The target is phosphohistidine phosphatase from a Spirochaetaceae bacterium.

Target sequence: MRHILVVRHAKSEPAEERQGDFVREITETGRRQVSSIAGQIAEMKLVPERVITSDAVRAVQTAELLCRESGFPGEIEENPELYDATEDIYLKLISQSDDRMRCIMIVGHNPAVEAVVERLIGAHKKMRTGFVAVIEADVAGWRDLIDSDSVQLRAMIEPNGMESKGGKTE

Starting minibinder: MSREEMVEIVRERLERFSANSPKGKRIKKYLRRLLKYLERELEEFLESGSDDEEEEEDFQSLFEDAMELFKKAKN

The predicted pose of the binder on its target:
Amino acid sequence: MRHILVVRHAKSEPAEERQGDFVREITETGRRQVSSIAGQIAEMKLVPERVITSDAVRAVQTAELLCRESGFPGEIEENPELYDATEDIYLKLISQSDDRMRCIMIVGHNPAVEAVVERLIGAHKKMRTGFVAVIEADVAGWRDLIDSDSVQLRAMIEPNGMESKGGKTE
Amino acid sequence: MSREEMVEIVRERLERFSANSPKGKRIKKYLRRLLKYLERELEEFLESGSDDEEEEEDFQSLFEDAMELFKKAKN
């Protein structure tokens, strides 16, 4: 059994007129989101063996905190193509993983992360910031992922501790 | 700015977006997907009547992603 953790980056500051979207950082609310989802991933006993992220600051920060919380011993793969990619690039990168790896994490952006999930499980699932789709695949190798009929959503992890919508936190 | 206005801006900018390089073609493909996503989100918002601040911020964030990409392609 193989797992894919498809992560939408945590809540981030709004873009300012003079600073680009690329450099937006996660908020304190975003950091709490990461702590919550990291705990939930750990409760499922899932330890990523490959971590891929968009090189947008908010995605890298999300990946770094998740890896720190999980004890991931490797280097995070920052990929500049994921900032403005469609789902096909995400799926290609996952499918090229070493077959010895059983759990892959990829951190990115909508609409691509929702499209990755929809492509794999055949159903649309809404993903807000900090959501993690836990995909379960019964495949012999990562190359077989896209064509497999044995891929399903095991869980959608949502951040805990978010206040009511519209409220300030911290 | 309303969600309808944001979608219209992205649609209009995309209609004028010219892409002749491999990178430019990839960006255009992404922006088409983003536009379809925003159109779906707008339709769901109008059907549900939900006006959630977090959903509004999320929509705004994706709109800003698009504007930055249009800006980069201009340069």

All structures and binding outcomes described here are computed predictions, and none has been measured.

## Design 1: positions 37 and 61

Does Tyr37Ser with Ser61Leu improve recognition of the target? No, predicted recognition is far worse. In the starting binder, Tyr37 on helix 2 lies against the target's Asn110, Pro111 and Glu114, hydrogen-bonding to Asn110 and Glu114. Ser61 on helix 3 hydrogen-bonds to target Arg24. Serine lacks tyrosine's reach, and a leucine side chain cannot hydrogen-bond, so either swap could hurt. The variant cannot be placed reliably on the target, and the start remains the parent sequence.

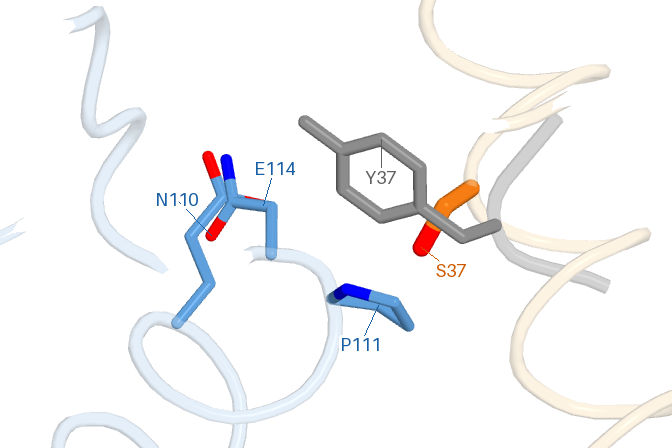
Tyr37Ser beside target Asn110, Pro111 and Glu114, with the old side chain gray, the new one orange and target residues blue. Throughout, dashed lines are the polar contacts of just the one model drawn; a bond that most other predictions lack is treated as absent in the text.

## Design 2: positions 34 and 54

What is the expected outcome of Leu34Tyr with Glu54His? Probably unchanged binding. On helix 2, Tyr34 rests on target Pro111 as leucine does. On helix 3, Glu54 only grazes target Gln33 and Arg128, and histidine grazes just the latter. The binder shifts, gaining a hydrogen bond from its Asp58 to the backbone of target Thr129 but losing the salt bridge from its Lys29 to target Asp88. Such changes may cancel, and neither swap is kept.

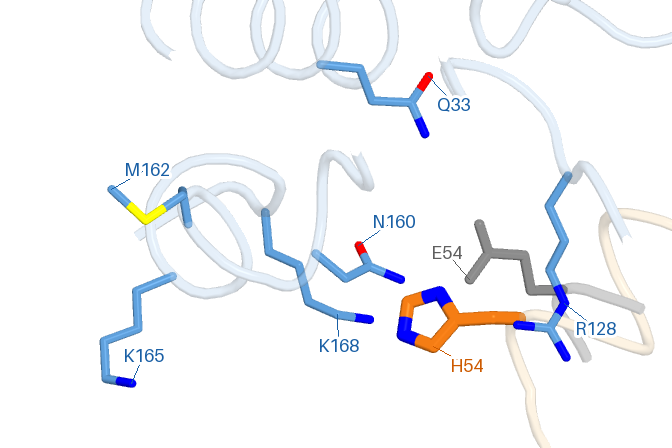
Glu54His, with target residues including Gln33 and Arg128.

## Design 3: positions 52 and 54

If Asp52Glu and Glu54Trp were made, would the binder lose grip? No, its predicted grip stays about the same. Loop residue 52 trades faint contact with target Arg128 and Lys165 for faint contact with Lys168. Trp54 settles against Arg128, which glutamate only brushes, while binder Tyr30 loses touch with target Ala85. The parent sequence stands.

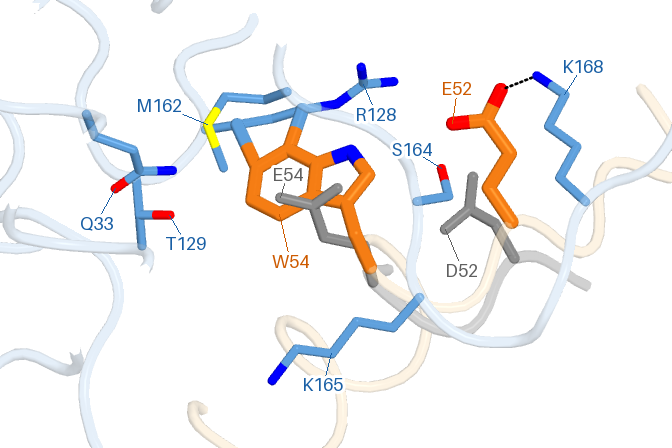
Glu54Trp and Asp52Glu, with target residues including Arg128, Lys165 and Lys168.

## Design 4: position 37

Does Tyr37Leu improve recognition? No, modelled recognition worsens. Leucine still touches target Asn110 and Pro111, but gives up tyrosine's hydrogen bonds and its contact with Glu114. A new salt bridge between binder Glu64 and target Arg24 does not make up the difference. Hydrophobic character alone seems insufficient here, and tyrosine stays.

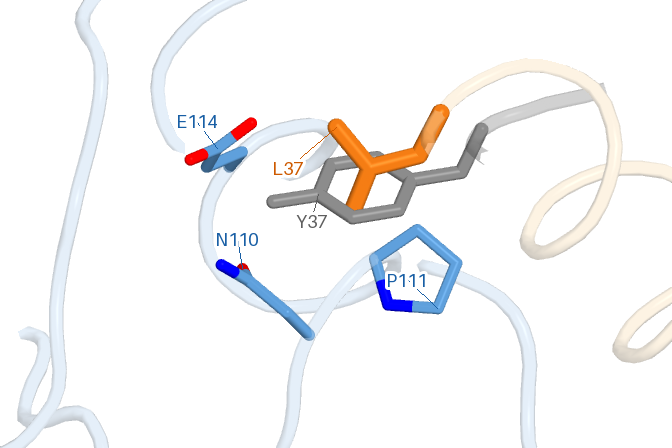
Tyr37Leu beside target Asn110, Pro111 and Glu114.

## Design 5: position 69

What should we expect from Leu69Phe? Probably little change in binding. Leu69 on helix 3 leans on target Tyr83 and Asp84, whereas phenylalanine meets only Asp84. The larger hydrophobic side chain apparently finds nothing more to hold, and it is not adopted.

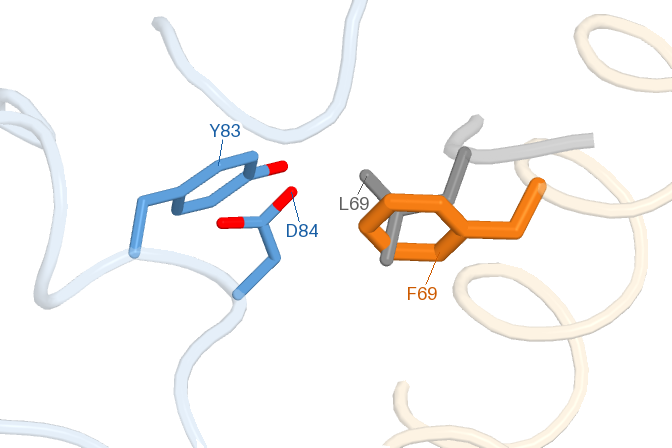
Leu69Phe beside target Tyr83 and Asp84.

## Design 6: positions 37 and 53

Would a binder carrying Tyr37Asn and Glu53Tyr lose grip? Yes, its grip is predicted to loosen greatly. Glu53 on helix 3 has no lasting target contact to lose, so suspicion falls on position 37, where the small, polar asparagine probably cannot cover target Asn110, Pro111 and Glu114. With paired swaps and no trustworthy model of the complex, this remains an inference. Both are dropped.

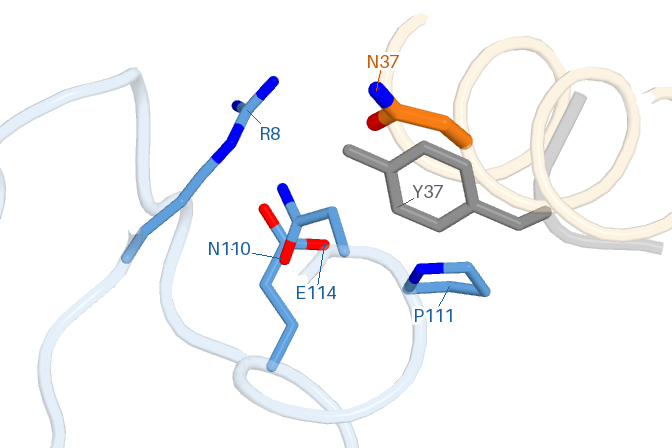
Tyr37Asn with target Arg8, Asn110, Pro111 and Glu114.

## Design 7: positions 34 and 65

Does Leu34Arg with Asp65Leu confer better recognition? No, computed recognition falls sharply. The first swap puts a charge where leucine meets the nonpolar ring of target Pro111. The second removes a helix 3 carboxylate that pairs with target Arg24 and Arg58, although it also lies near the like-charged Asp21. No dependable bound arrangement emerges to show which matters more, and the parent sequence is unchanged.

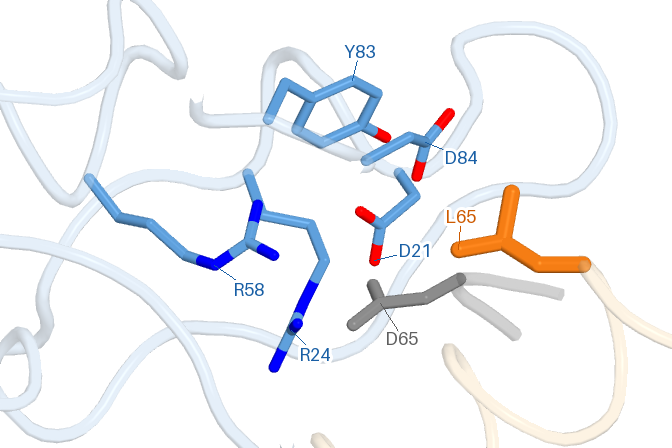
Asp65Leu among target Asp21, Arg24, Arg58, Tyr83 and Asp84.

## Design 8: position 68

What is the expected outcome of Glu68Arg? Probably much stronger binding. Glu68 on helix 3 sits against target Asp21, acid beside acid. Arginine instead forms a salt bridge with target Asp84, so the reversal plausibly turns repulsion into attraction. Farther away, binder Arg40 gains a salt bridge to target Glu118 and binder Glu54 closes on target Arg128, though binder Glu41 nears the like charge of target Glu114. Arg68 joins the parent sequence.

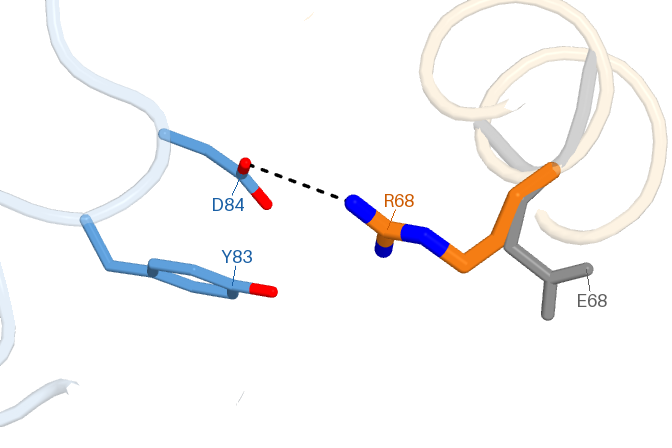
Glu68Arg beside target Tyr83 and Asp84, with the old binder superimposed on the new pose.

## Design 9: position 29

If Lys29Asn were made, would the grip weaken? No, the modelled grip is about the same. Lys29 on helix 2 lies along target Thr86 and forms a salt bridge with Asp88, while asparagine merely skims Thr86. That bridge appears dispensable, perhaps because water competes well for its charges. With nothing gained, lysine stays.

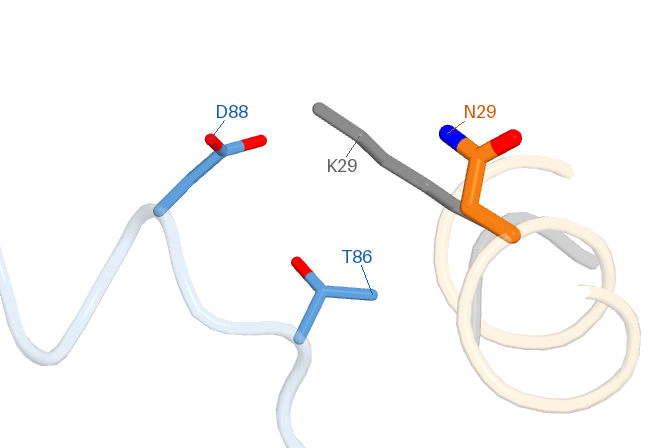
Lys29Asn beside target Thr86 and Asp88.

## Design 10: positions 54 and 68

Does Glu54Ser with Arg68Met improve recognition? No, it is predicted to be far poorer. In the current parent sequence, Glu54 touches target Arg128 and hydrogen-bonds to the side chain and backbone of Thr129, but serine holds no steady contact. Uncharged Met68 loses the bridge to target Asp84 and only grazes Gln19. The binder shifts, and although its Arg26 picks up Asp84, its Arg40 and Asp52 lose salt bridges. Either swap may be responsible, and both are discarded.

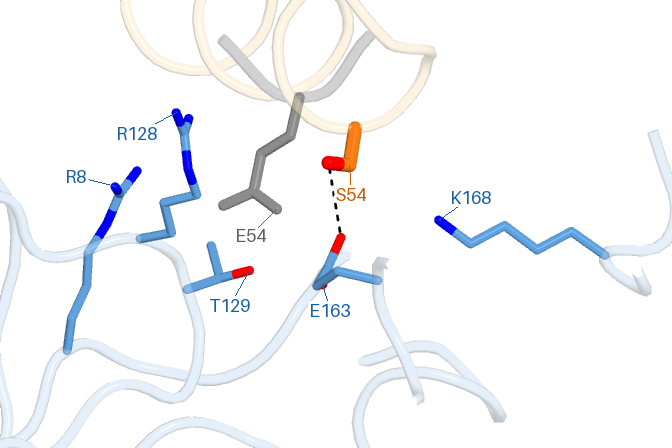
Glu54Ser, with target residues including Arg8, Arg128 and Thr129.

## Design 11: positions 40 and 61

What do we expect of Arg40Glu with Ser61Asp? Probably much weaker binding. Arg40 on helix 2 pairs with target Glu118 and hydrogen-bonds to His124, and glutamate keeps neither contact. Asp61 gains a salt bridge to target Arg24, which serine now scarcely reaches, but the binder moves and its Glu55 loses a bridge to target Lys126. Reversing the charge opposite Glu118 is the likelier cause, though it is not tested alone. Neither swap is carried forward.

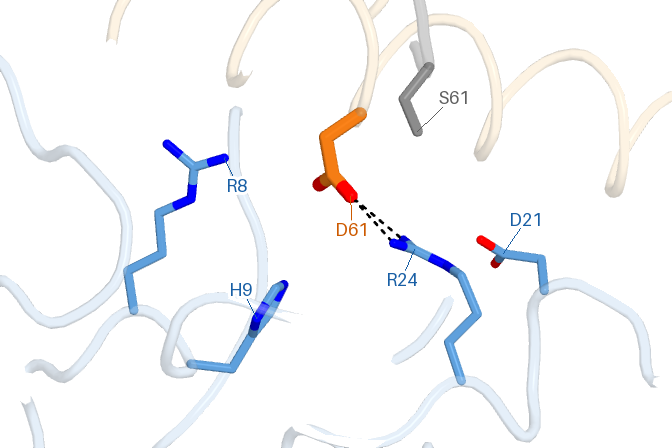
Ser61Asp with target Arg8, His9, Asp21 and Arg24.

## Design 12: position 37

Would Tyr37Phe cost the binder its grip? No, the computed grip holds about level. Phenylalanine lacks the hydroxyl and loses the hydrogen bond to target Asn110, yet its ring still covers Asn110, Pro111 and Glu114. In this parent sequence, the ring seems to do most of the work. Tyrosine is retained.

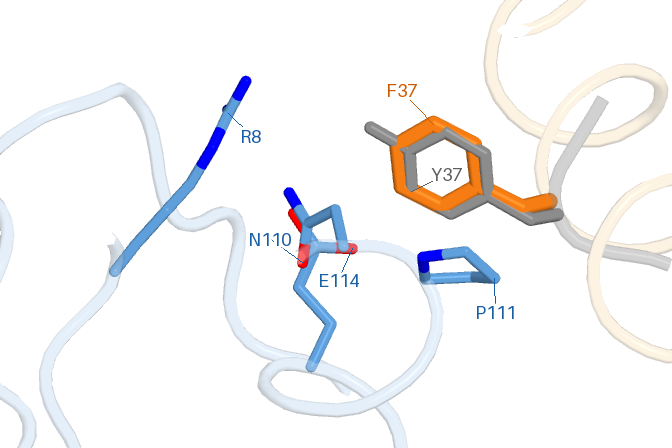
Tyr37Phe with target Arg8, Asn110, Pro111 and Glu114.

## Design 13: position 34

Does Leu34Tyr alone improve recognition? No, predicted recognition is far worse. Both side chains meet target Pro111, but contacts change elsewhere. Binder Glu54 loses target Arg128 and its bond to the Thr129 backbone, and binder Arg33 leaves target Thr86. Gains, including a bridge from binder Lys72 to target Asp84, do not compensate. Design 2 tolerates this tyrosine alongside His54 and Glu68, so the cost of its bulk probably depends on the surrounding sequence. Leucine stays.

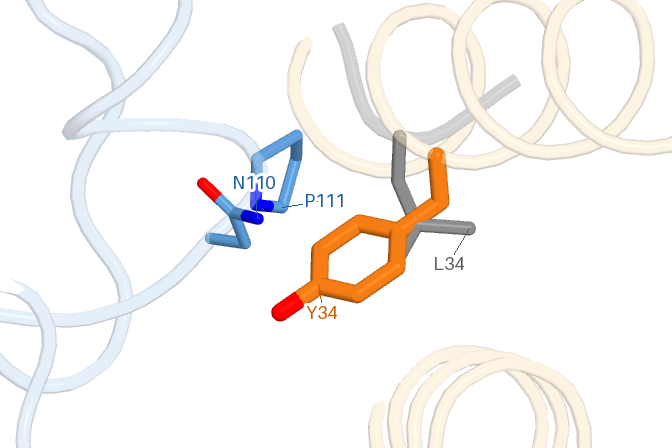
Leu34Tyr beside target Asn110 and Pro111.

## Design 14: positions 54 and 58

What is the expected outcome of Glu54Asp with Asp58Ser? Probably diminished binding. The shorter Asp54 keeps a hydrogen bond to target Thr129 and pairs with Lys11, but lets go of Arg128 and the Thr129 backbone. A turn along helix 3, Ser58 offers target Arg8 a hydrogen bond in place of a salt bridge. Lost reach, lost charge or both could explain the decline, and the parent sequence stands.

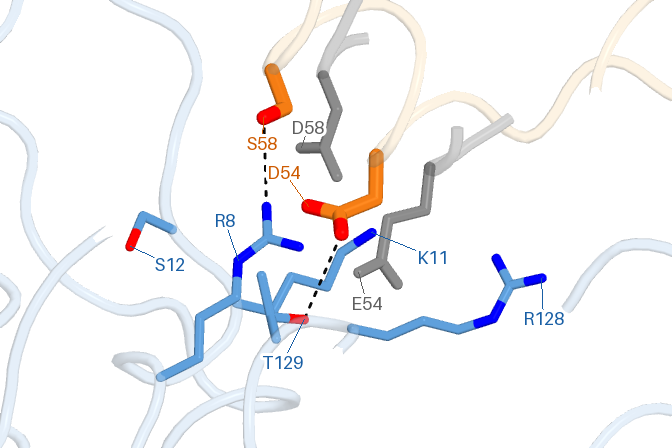
Glu54Asp and Asp58Ser with target Arg8, Lys11, Ser12, Arg128 and Thr129.

## Design 15: positions 62 and 65

If Leu62Gln and Asp65Arg were made, would the binder lose grip? No, its grip is predicted to tighten. On helix 3, Leu62 hardly reaches target Asn110, whereas glutamine's amide hydrogen-bonds to that residue's backbone. Asp65, in this parent sequence, simply sits near the like charge of target Asp21. Arginine forms salt bridges with target Asp21 and Asp84 and lies against Tyr83, which may outweigh its closeness to the positive Arg58. The credit cannot be divided, and both swaps enter the parent sequence.

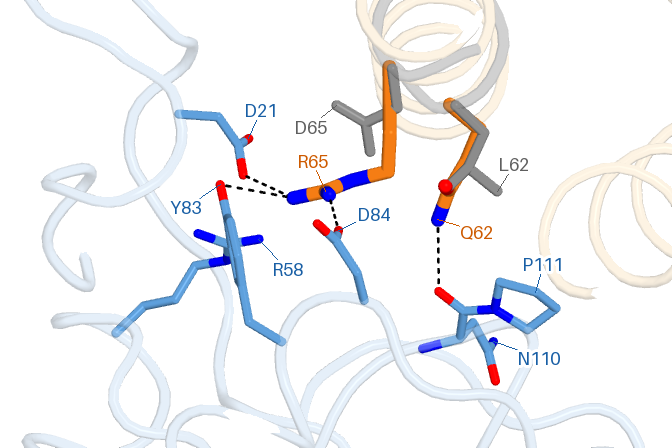
Asp65Arg and Leu62Gln with target Asp21, Arg58, Tyr83, Asp84, Asn110 and Pro111.

## Design 16: position 37

Does Tyr37Phe improve recognition in this new parent sequence? No, modelled recognition worsens. The ring again covers target Asn110, Pro111 and Glu114 without the hydrogen bond to Asn110, but now binder Glu54 also loses its bond to the backbone of target Thr129. The local contacts match those in design 12, so they do not explain the different result. Tyrosine stays.

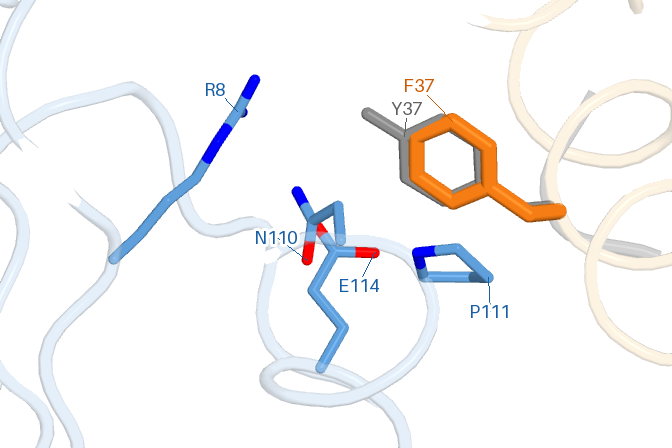
Tyr37Phe beside target Arg8, Asn110, Pro111 and Glu114.

## What does this target want from a binder?

The best binder is design 15, which carries Leu62Gln, Asp65Arg and Glu68Arg. It is predicted to bind far better than the start, and its interface is modelled with confidence.

Final sequence: MSREEMVEIVRERLERFSANSPKGKRIKKYLRRLLKYLERELEEFLESGSDDEEEEEDFQSQFERAMRLFKKAKN

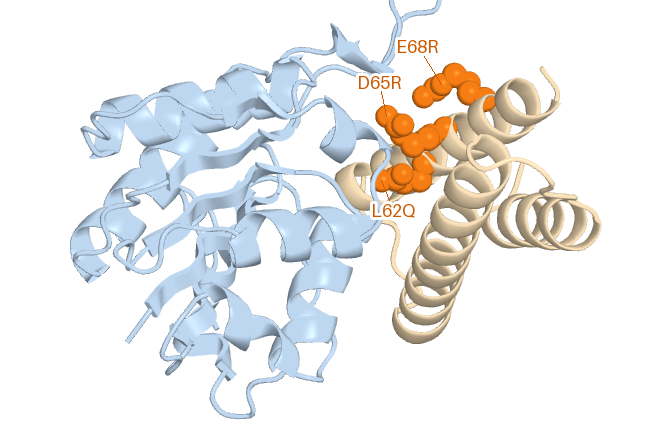
The whole final complex, with the target pale blue, the binder pale orange and the side chains that differ from the start as orange spheres.

On binder helix 2, the predictions favor an aromatic ring at 37 over target Asn110, Pro111 and Glu114. Tyrosine is safest, since phenylalanine matches it in only one of two settings. They also favor leucine at 34 against Pro111 and arginine at 40 facing target Glu118 and His124. Binder Tyr30 and Arg33 add contacts around target Thr86 but are never varied, while positions 29 and 69 tolerate the swaps tried.

On helix 3, the predictions favor charges that change along its length. Glu54, Glu55, Glu57 and Asp58 suit the largely basic target region of Arg8, Lys11, Lys126, Arg128 and Thr129. Next, Gln62 bonds to the backbone of target Asn110, and then arginines at 65 and 68 replace acids near target Asp21 and Asp84. Glu68Arg is the only gain traced to a single swap, although in the final model Arg65 holds Asp84 and Arg68 is no longer among the interface contacts.

The predictions argue against small or non-aromatic side chains at binder position 37, extra bulk at 34 and an acid at 68. Less directly, through paired swaps, they also discourage a charge at 34, an acid at 40, and shortening or neutralizing the acids at 54 and 58.